The target is a DNA-directed RNA polymerase specialized sigma subunit from Pseudonocardiaceae, or possibly one domain of it.

Target sequence: MSYTVDVSRADKVWHVHVVEIDRVTQARTLAEVPEMAIDLIYIMTGESDAALDVEVDLPETAAKHLAEARRLRRVESEARSAAATELREAAVELKRQGLSMRDLGDAIGVSHQRASQLTSGRT

Starting minibinder sequence: MEIRKFKFIGKLNKEAIELYQLLKDGLLAAATPEEREDLFLQIRRDGDKVVIDIEVPESVIEKFGSYEEFRKKYEEIAKRYNFTLEVE

Backbone model:
Amino acid sequence: MSYTVDVSRADKVWHVHVVEIDRVTQARTLAEVPEMAIDLIYIMTGESDAALDVEVDLPETAAKHLAEARRLRRVESEARSAAATELREAAVELKRQGLSMRDLGDAIGVSHQRASQLTSGRT
Amino acid sequence: MEIRKFKFIGKLNKEAIELYQLLKDGLLAAATPEEREDLFLQIRRDGDKVVIDIEVPESVIEKFGSYEEFRKKYEEIAKRYNFTLEVE
């Protein structure tokens, strides 16, 4: 059902290996790789529109940099979400202590409209 | 070095994969590592037919004799597999 497509660069072309059928072809661009793999699977097995897991073999140094960039982006996303949660908690507590929406917004650095949204039970 | 282009067109079946492999193995056996950089072999579908595109440097072809001898060999292979050979 799902096929592993290992893709590697060989100078001017991409080598395309469909692992489960152990068959190969070549492609000029990464964009055509899925179609070439689907064609190869269809010719070999008769299966149409096979599900693919395309794995591009990048140089190790580039792959390491890319993986680290992705990790850092994930950390950034998590930190942004956590910061939003903390801001909401601060707004709720200040409202509980009786601050007006104007004073609350000024204290936490948002508009009074945004302060009202944060403290209304909406997320 | 000049690159020669060949296209094998035939029925959409497993024998097309055997033809692709035969052509690939023959060219790889003759080509030096440097010449392999200029080889291109792609098997693809075109509607209800299979197309095998081949690009071969002339230096590899010359290892089989003249261009005409190489082309005749390819025509014989195409006939054996019931494929049509188009040459650029």
């Amino acid at each position: 059902m799902s096929y592993t497509v290992d893709v590697s660069r060989a100078d001017k072309v991409w080598h395309v290996h469909v692992v489960e059928i152990d068959r190969v072809t070549q492609a000029r661009t990464l964009a055509e790789v899925p179609e070439m793999a689907i064609d190869l699977i269809y010719i070999m097995t008769g299966e149409s529109d096979a599900a693919l897991d395309v794995e591009v073999d990048l140089p190790e140094t580039a792959a390491k940099h890319l993986a680290e960039a992705r990790r850092l982006r994930r950390v950034e996303s998590e930190a942004r979400s956590a910061a939003a949660t903390e801001l909401r908690e601060a707004a709720v507590e200040l409202k509980r202590q009786g601050l007006s929406m104007r004073d609350l917004g000024d204290a936490i650095g948002v508009s009074h409209q945004r302060a009202s949204q944060l403290t209304s039970g909406r997320t | 070095m000049e690159i020669r282009k060949f296209k094998f067109i035939g029925k959409l079946n497993k024998e097309a994969i055997e033809l692709y492999q035969l052509l690939k193995d023959g060219l790889l056996a003759a080509a030096t590592p440097e010449e392999r950089e200029d080889l291109f072999l792609q098997i693809r579908r075109d509607g209800d037919k299979v197309v095998i595109d081949i690009e071969v440097p002339e230096s590899v072809i010359e290892k089989f004799g003249s261009y005409e001898e190489f082309r005749k060999k390819y025509e014989e292979i195409a006939k054996r597999y019931n494929f049509t050979l188009e040459v650029e």

Every structure here, and every verdict on whether a substitution strengthens, weakens or maintains binding, is computed rather than measured.

What does L12W do to the starting binder?

Predicted affinity is much lower, so the starting design remains the parent, the best design so far on which each candidate is built. The binder's L12 lies in a loop and rests against Y42 and I43 of a target helix. Tryptophan keeps both contacts, reaches the target's G46 and adds hydrogen bonding to the backbone of Y42 and I43. These gains do not explain the drop, though the large, rigid ring may be hard to accommodate here.

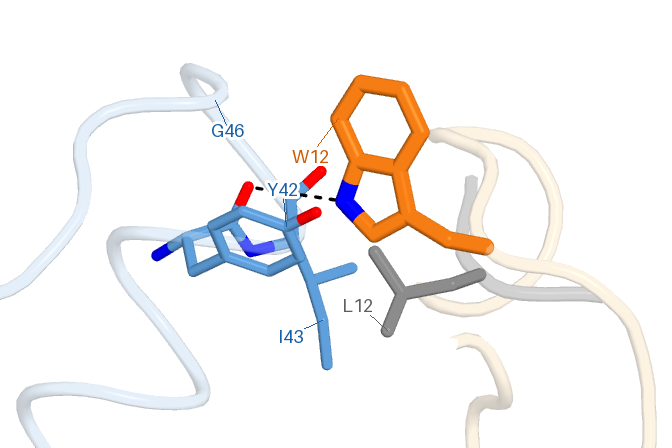
L12W beside the target's Y42, I43 and G46, with the old side chain in gray, the new one in orange and target residues in blue. These views use one predicted model apiece and draw its polar contacts as dashes; the text follows the consensus of the predictions, so the two can differ.

How does a candidate combining N13S, K24E, F40M and V50H fare?

It has far lower predicted affinity and is dropped. In the parent, loop residue N13 grazes the target's I43, K24 in the first helix meets the target's V24, and V50 in the third strand lies against the target's I43. The binder's F40, in the second strand, covers the target's V13, Q26, A27 and R28. The candidate cannot be placed reliably on the target, so its new contacts are unknown. Losing the aromatic ring or putting polar histidine against isoleucine could be costly, but neither is tested alone.

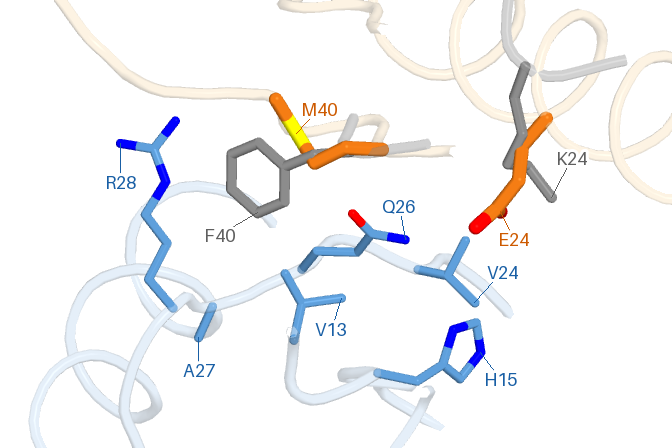
F40M and K24E, shown with the target's V13, H15, V24, Q26, A27 and R28.

What happens with R44H in the binder's second strand?

Predicted affinity is about the same, and the parent stays. Arginine lies against the target's M36, and histidine does likewise. The contact seems to depend on offering methionine some surface to rest on, more than on arginine's length or charge.

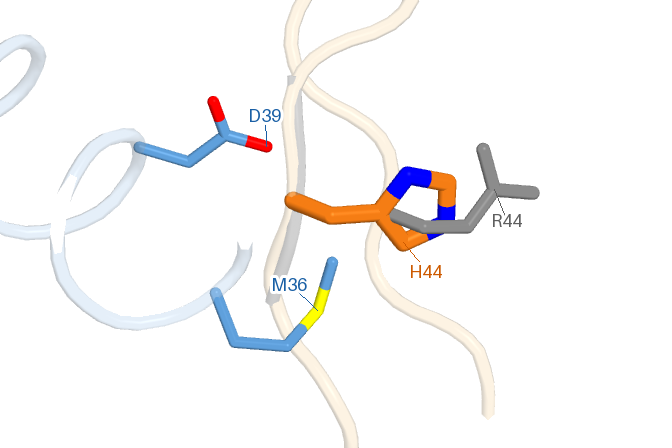
R44H near the target's M36 and D39.

And F40Y, which adds a hydroxyl to the ring?

This substitution lowers predicted affinity and is not kept. Tyrosine covers the same target residues as phenylalanine, namely V13, Q26, A27 and R28, so the contacts give no clear cause. The hydroxyl gains no hydrogen bond to the target, and it may pay a price for being partly shielded from water without a partner.

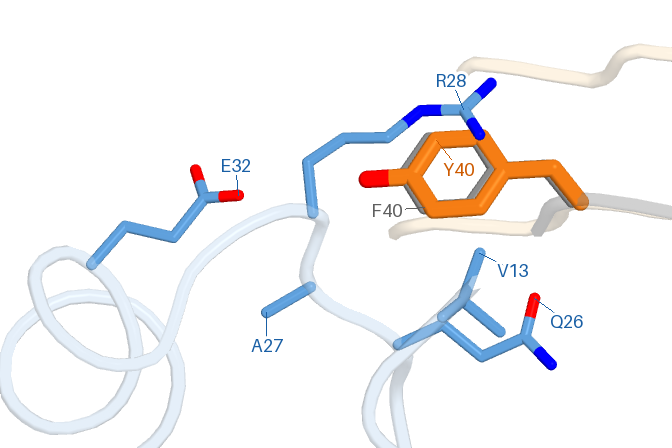
F40Y among the target's V13, Q26, A27, R28 and E32.

What comes of making L12G, L39V, L41A and E55P together?

Predicted affinity falls far below the parent's, and the candidate is discarded. Glycine at binder position 12 loses the target's Y42 and only skims I43. L39V gives up a loop's faint contact with the target's Q26, while L41A loses the backbone hydrogen bonding between the binder's second strand and that residue. E55P removes the third strand's salt bridge to the target's R28, and proline also lacks the amide hydrogen used in strand pairing.

Nearby, the binder's E37 moves away from the target's D11 and replaces the binder's D38 as the salt-bridge partner of the target's K12. The combined losses plausibly explain the result, though their shares cannot be separated.

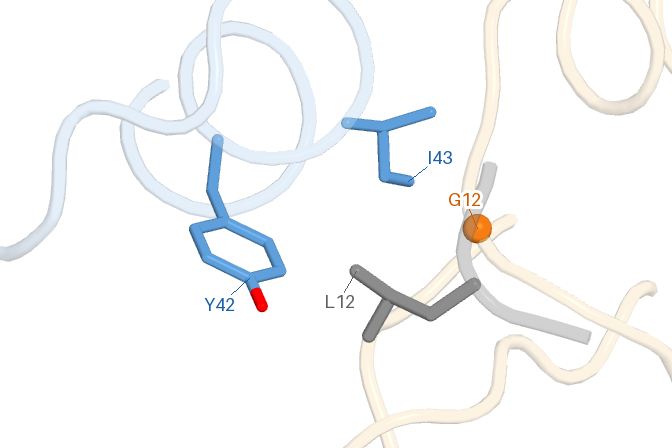
L12G next to the target's Y42 and I43.

How does the first helix respond to K14F?

Predicted affinity is lower, so the parent keeps its lysine. Both side chains contact the target's M44, but with phenylalanine present the binder's I17 loses touch with the target's L40. An aromatic ring is often a good partner for methionine, yet here it may shift how the helix sits on the neighbouring hydrophobic surface.

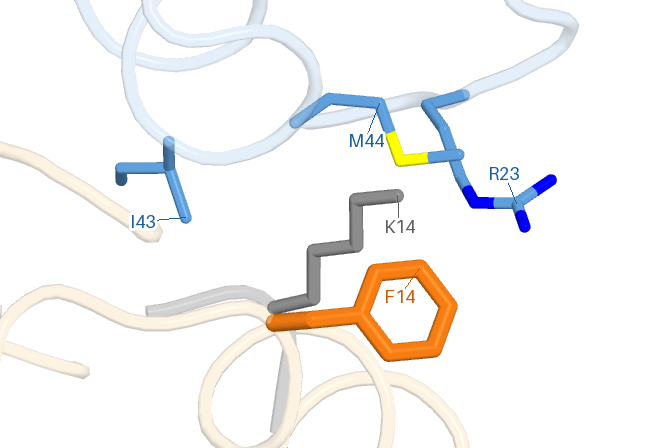
K14F with the target's R23, I43 and M44.

What is the effect of I17V, one turn along the same helix?

Predicted affinity is higher, and this candidate becomes the parent. Valine is one carbon smaller than isoleucine but still reaches the target's R23, L40, I43 and M44. The binder's adjacent E18 also gains a salt bridge to the target's R23. A reasonable inference is that the smaller side chain lets the helix settle more comfortably while preserving its hydrophobic contacts.

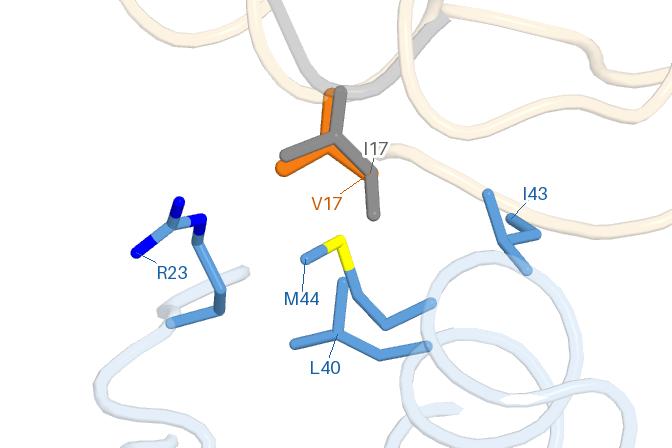
I17V surrounded by the target's R23, L40, I43 and M44.

What does L12M do in this parent?

It leaves predicted affinity essentially unchanged and is not adopted. Methionine takes over leucine's contacts with the target's Y42 and I43, and the binder's R45 picks up a contact with the target's I43. A flexible hydrophobic side chain of similar volume apparently serves this loop as well as leucine does.

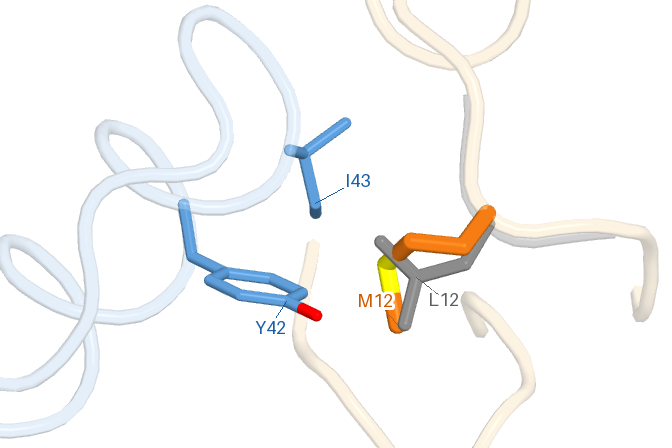
L12M against the target's Y42 and I43.

How do F8L, N13I, E37K and E55D perform as a set?

They give higher predicted affinity, and all four pass into the new parent. Binder position 8, in the first strand, has no lasting target contact with either side chain, and position 13 only brushes the target's I43 before and after. The shorter D55 preserves the salt bridge to the target's R28. In the second helix, E37 places a negative charge near the target's D11, whereas K37 keeps the contact without that repulsion.

Relief of this repulsion is an appealing explanation, but no candidate isolates it. The gain comes even though the binder's E18 loses its salt bridge to the target's R23 and the binder's K5 now lies near the target's similarly charged R28.

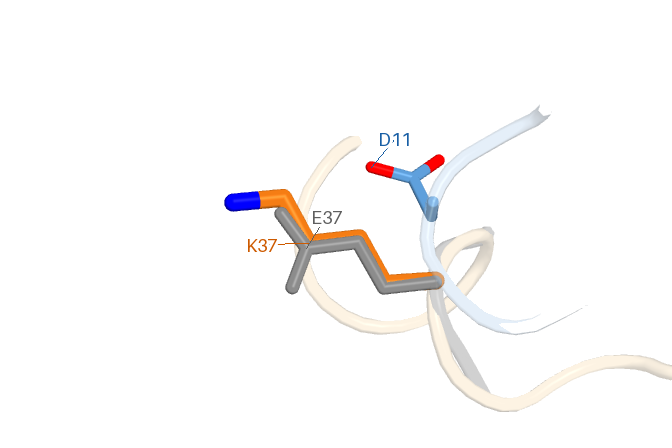
E37K beside the target's D11.

What about L12I, which moves the branch point of the side chain?

Predicted affinity holds about level, so L12 stays. Isoleucine meets the target's Y42 and I43 just as leucine does. Taken with the methionine, tryptophan and glycine candidates, this suggests that moderate hydrophobic bulk matters more here than exact shape.

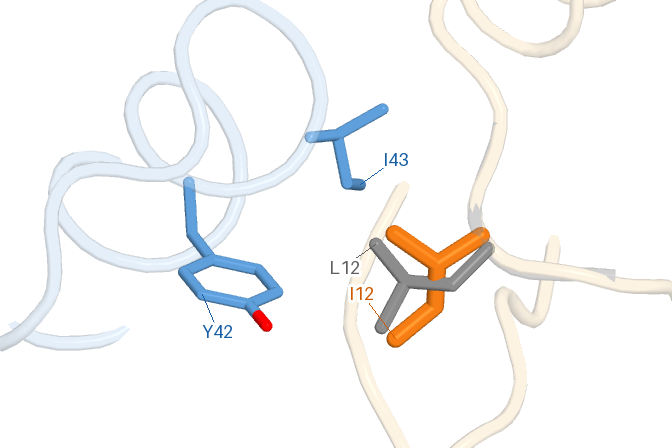
L12I alongside the target's Y42 and I43.

What follows from L41F in the second strand?

There is little change in predicted affinity, and the parent is retained. Leucine at this position hydrogen bonds through its backbone to the target's Q26. Phenylalanine keeps that link and adds direct backbone-to-backbone pairing, while the binder's V17 loses contact with the target's I43. These shifts may offset each other. Since the bonding uses the binder's main chain, it need not require one particular side chain.

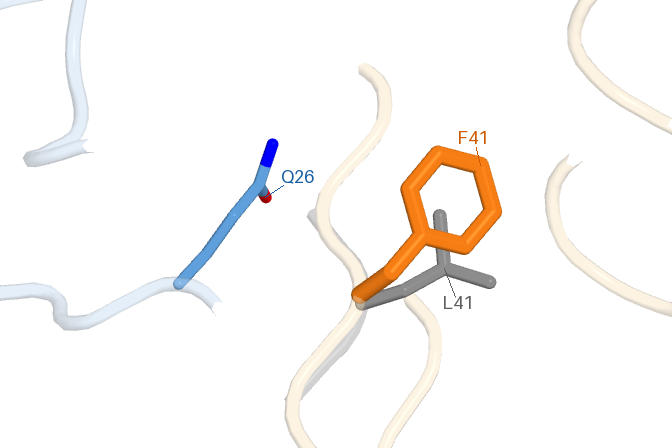
L41F near the target's Q26.

What happens when K14P puts proline into the first helix?

Predicted affinity is comparable to the parent's, and the substitution is not carried forward. Proline touches the target's M44, as lysine does. It often disrupts helices, but position 14 is at the start of this one, where proline is usually easier to accept. Lysine's charge appears dispensable for this contact.

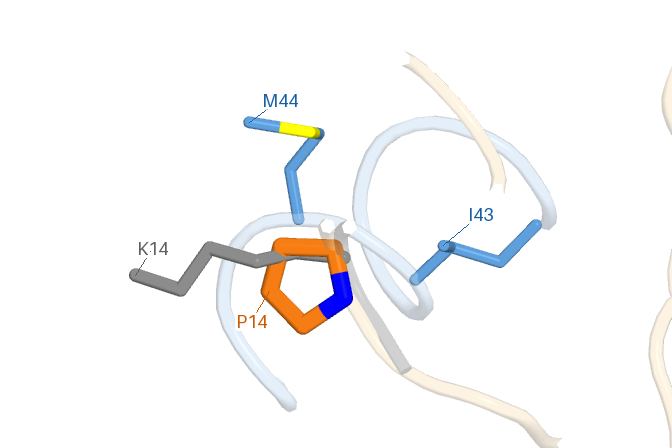
K14P with the target's I43 and M44.

How does the combination of K14R, K24I, D38P and R45H turn out?

Predicted affinity is sharply lower, and the parent stands. The binder's R14 keeps the contact with the target's M44 and adds a hydrogen bond to its backbone. K24I trades faint contacts with the target's H15 and V24 for an equally faint one with Q26. In the second strand, H45 retains arginine's backbone hydrogen bond to the target's D39 and its contacts with D39 and Y42, adding a further bond to D39 and a contact with the target's I43.

The clearest loss comes with D38P, which removes the salt bridge to the target's K12 and puts proline in the second helix. That may outweigh the new bonds, although any of the four substitutions could contribute.

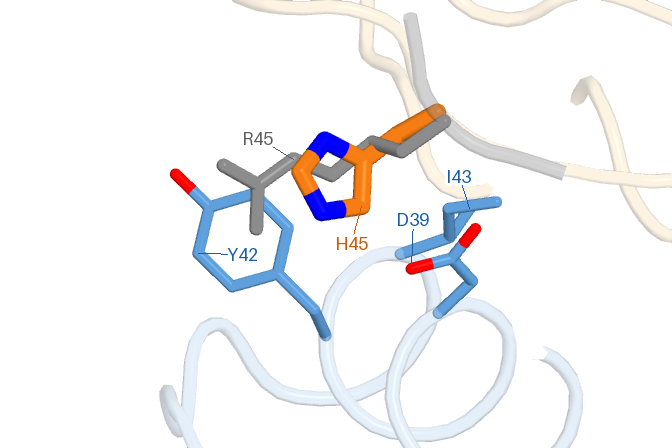
R45H beside the target's D39, Y42 and I43.

What does trimming the binder's second strand with I43V do?

Predicted affinity stays much the same, and the parent keeps isoleucine. Valine preserves the backbone hydrogen bond to the target's T25 but no longer reaches the target's I43. That side-chain contact seems to be expendable, perhaps because the binder's L12, V17 and V50 also cover this target residue in the parent.

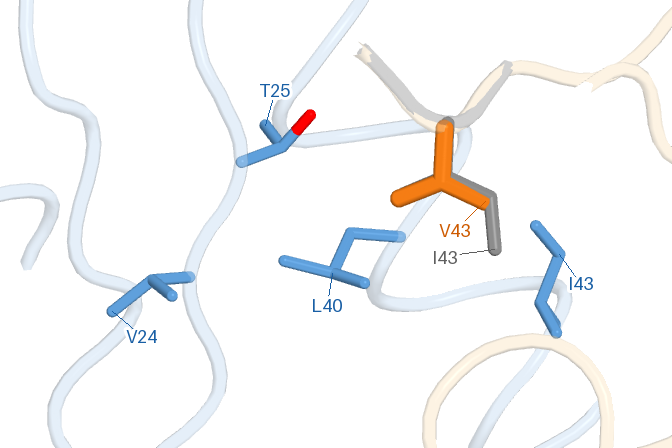
I43V with the target's V24, T25, L40 and I43.

What is the result of E62Q in the third helix?

No appreciable difference in predicted affinity emerges, so the parent is unchanged. Neither glutamate nor glutamine makes sustained contact with the target, which fits the small effect of removing this charge.

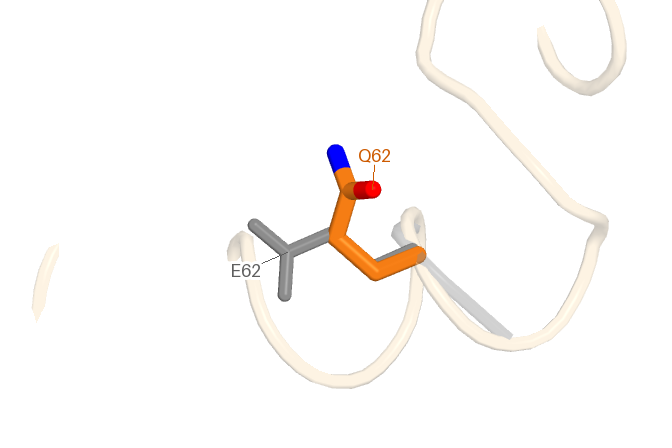
E62Q, with no target residue close enough to be drawn.

How does a candidate with L39F, L41Y, I43L and R44Q compare?

Its predicted affinity is lower, and it is set aside. The binder's F39 only grazes the target's Q26, as leucine did. Y41 keeps its hydrogen bond to Q26 and adds backbone pairing and packing there. The binder's L43 preserves the bond to the target's T25 and the contact with its I43, and Q44 still meets the target's M36.

The larger shifts occur in the first helix. The binder's Y20 stops lying against the target's V24 and T25 and instead hydrogen bonds to the V24 backbone. The binder's Q21 gains a bond to the target's R23, and its K5 moves away from the target's R28. Losing Y20's packing may cost more than these changes return, but no single substitution can be blamed.

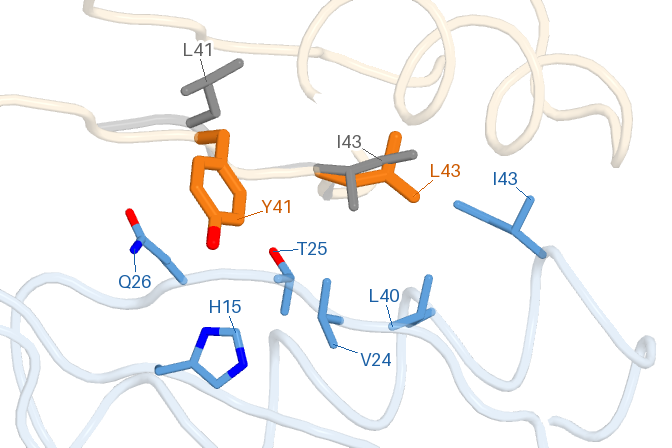
I43L and L41Y among the target's H15, V24, T25, Q26, L40 and I43.

The best design overall carries F8L, N13I, I17V, E37K and E55D. It has higher predicted affinity than the starting binder, and its interface is modelled with confidence.

Final sequence: MEIRKFKLIGKLIKEAVELYQLLKDGLLAAATPEERKDLFLQIRRDGDKVVIDIDVPESVIEKFGSYEEFRKKYEEIAKRYNFTLEVE

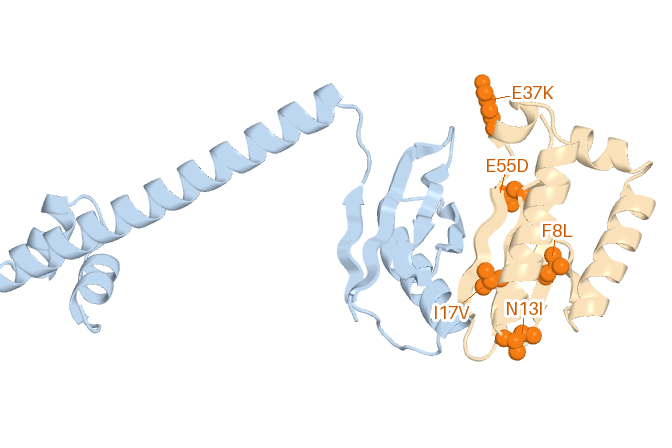
The whole final complex, with the target in pale blue, the binder in pale orange and side chains that differ from the start as orange spheres.

For this target, the predictions favor a binder strand that hydrogen bonds through positions 41 and 43 to the target's Q26 and T25. Along that strand, binder Q42 bonds to the target's Q26 and E32, position 44 offers arginine or histidine to M36, and R45 meets D39 and Y42. Phenylalanine is preferred over tyrosine at binder position 40, against the target's V13 and Q26 to R28.

On the target helix bearing L40, Y42, I43 and M44, the predictions favor modest hydrophobic side chains: leucine, isoleucine or methionine at binder position 12, and valine at 17 and 50. Binder position 14 accepts lysine or proline, and Y20 lies against the target's V24 and T25. The best design also complements the surrounding charges, with binder D38 facing the target's K12, D55 facing R28 and K37 beside D11, although these choices are never tested singly.

The predictions argue against tryptophan at 12 and phenylalanine at 14. They also disfavor combinations that strip away hydrophobic contacts or salt bridges, even when new hydrogen bonds appear elsewhere.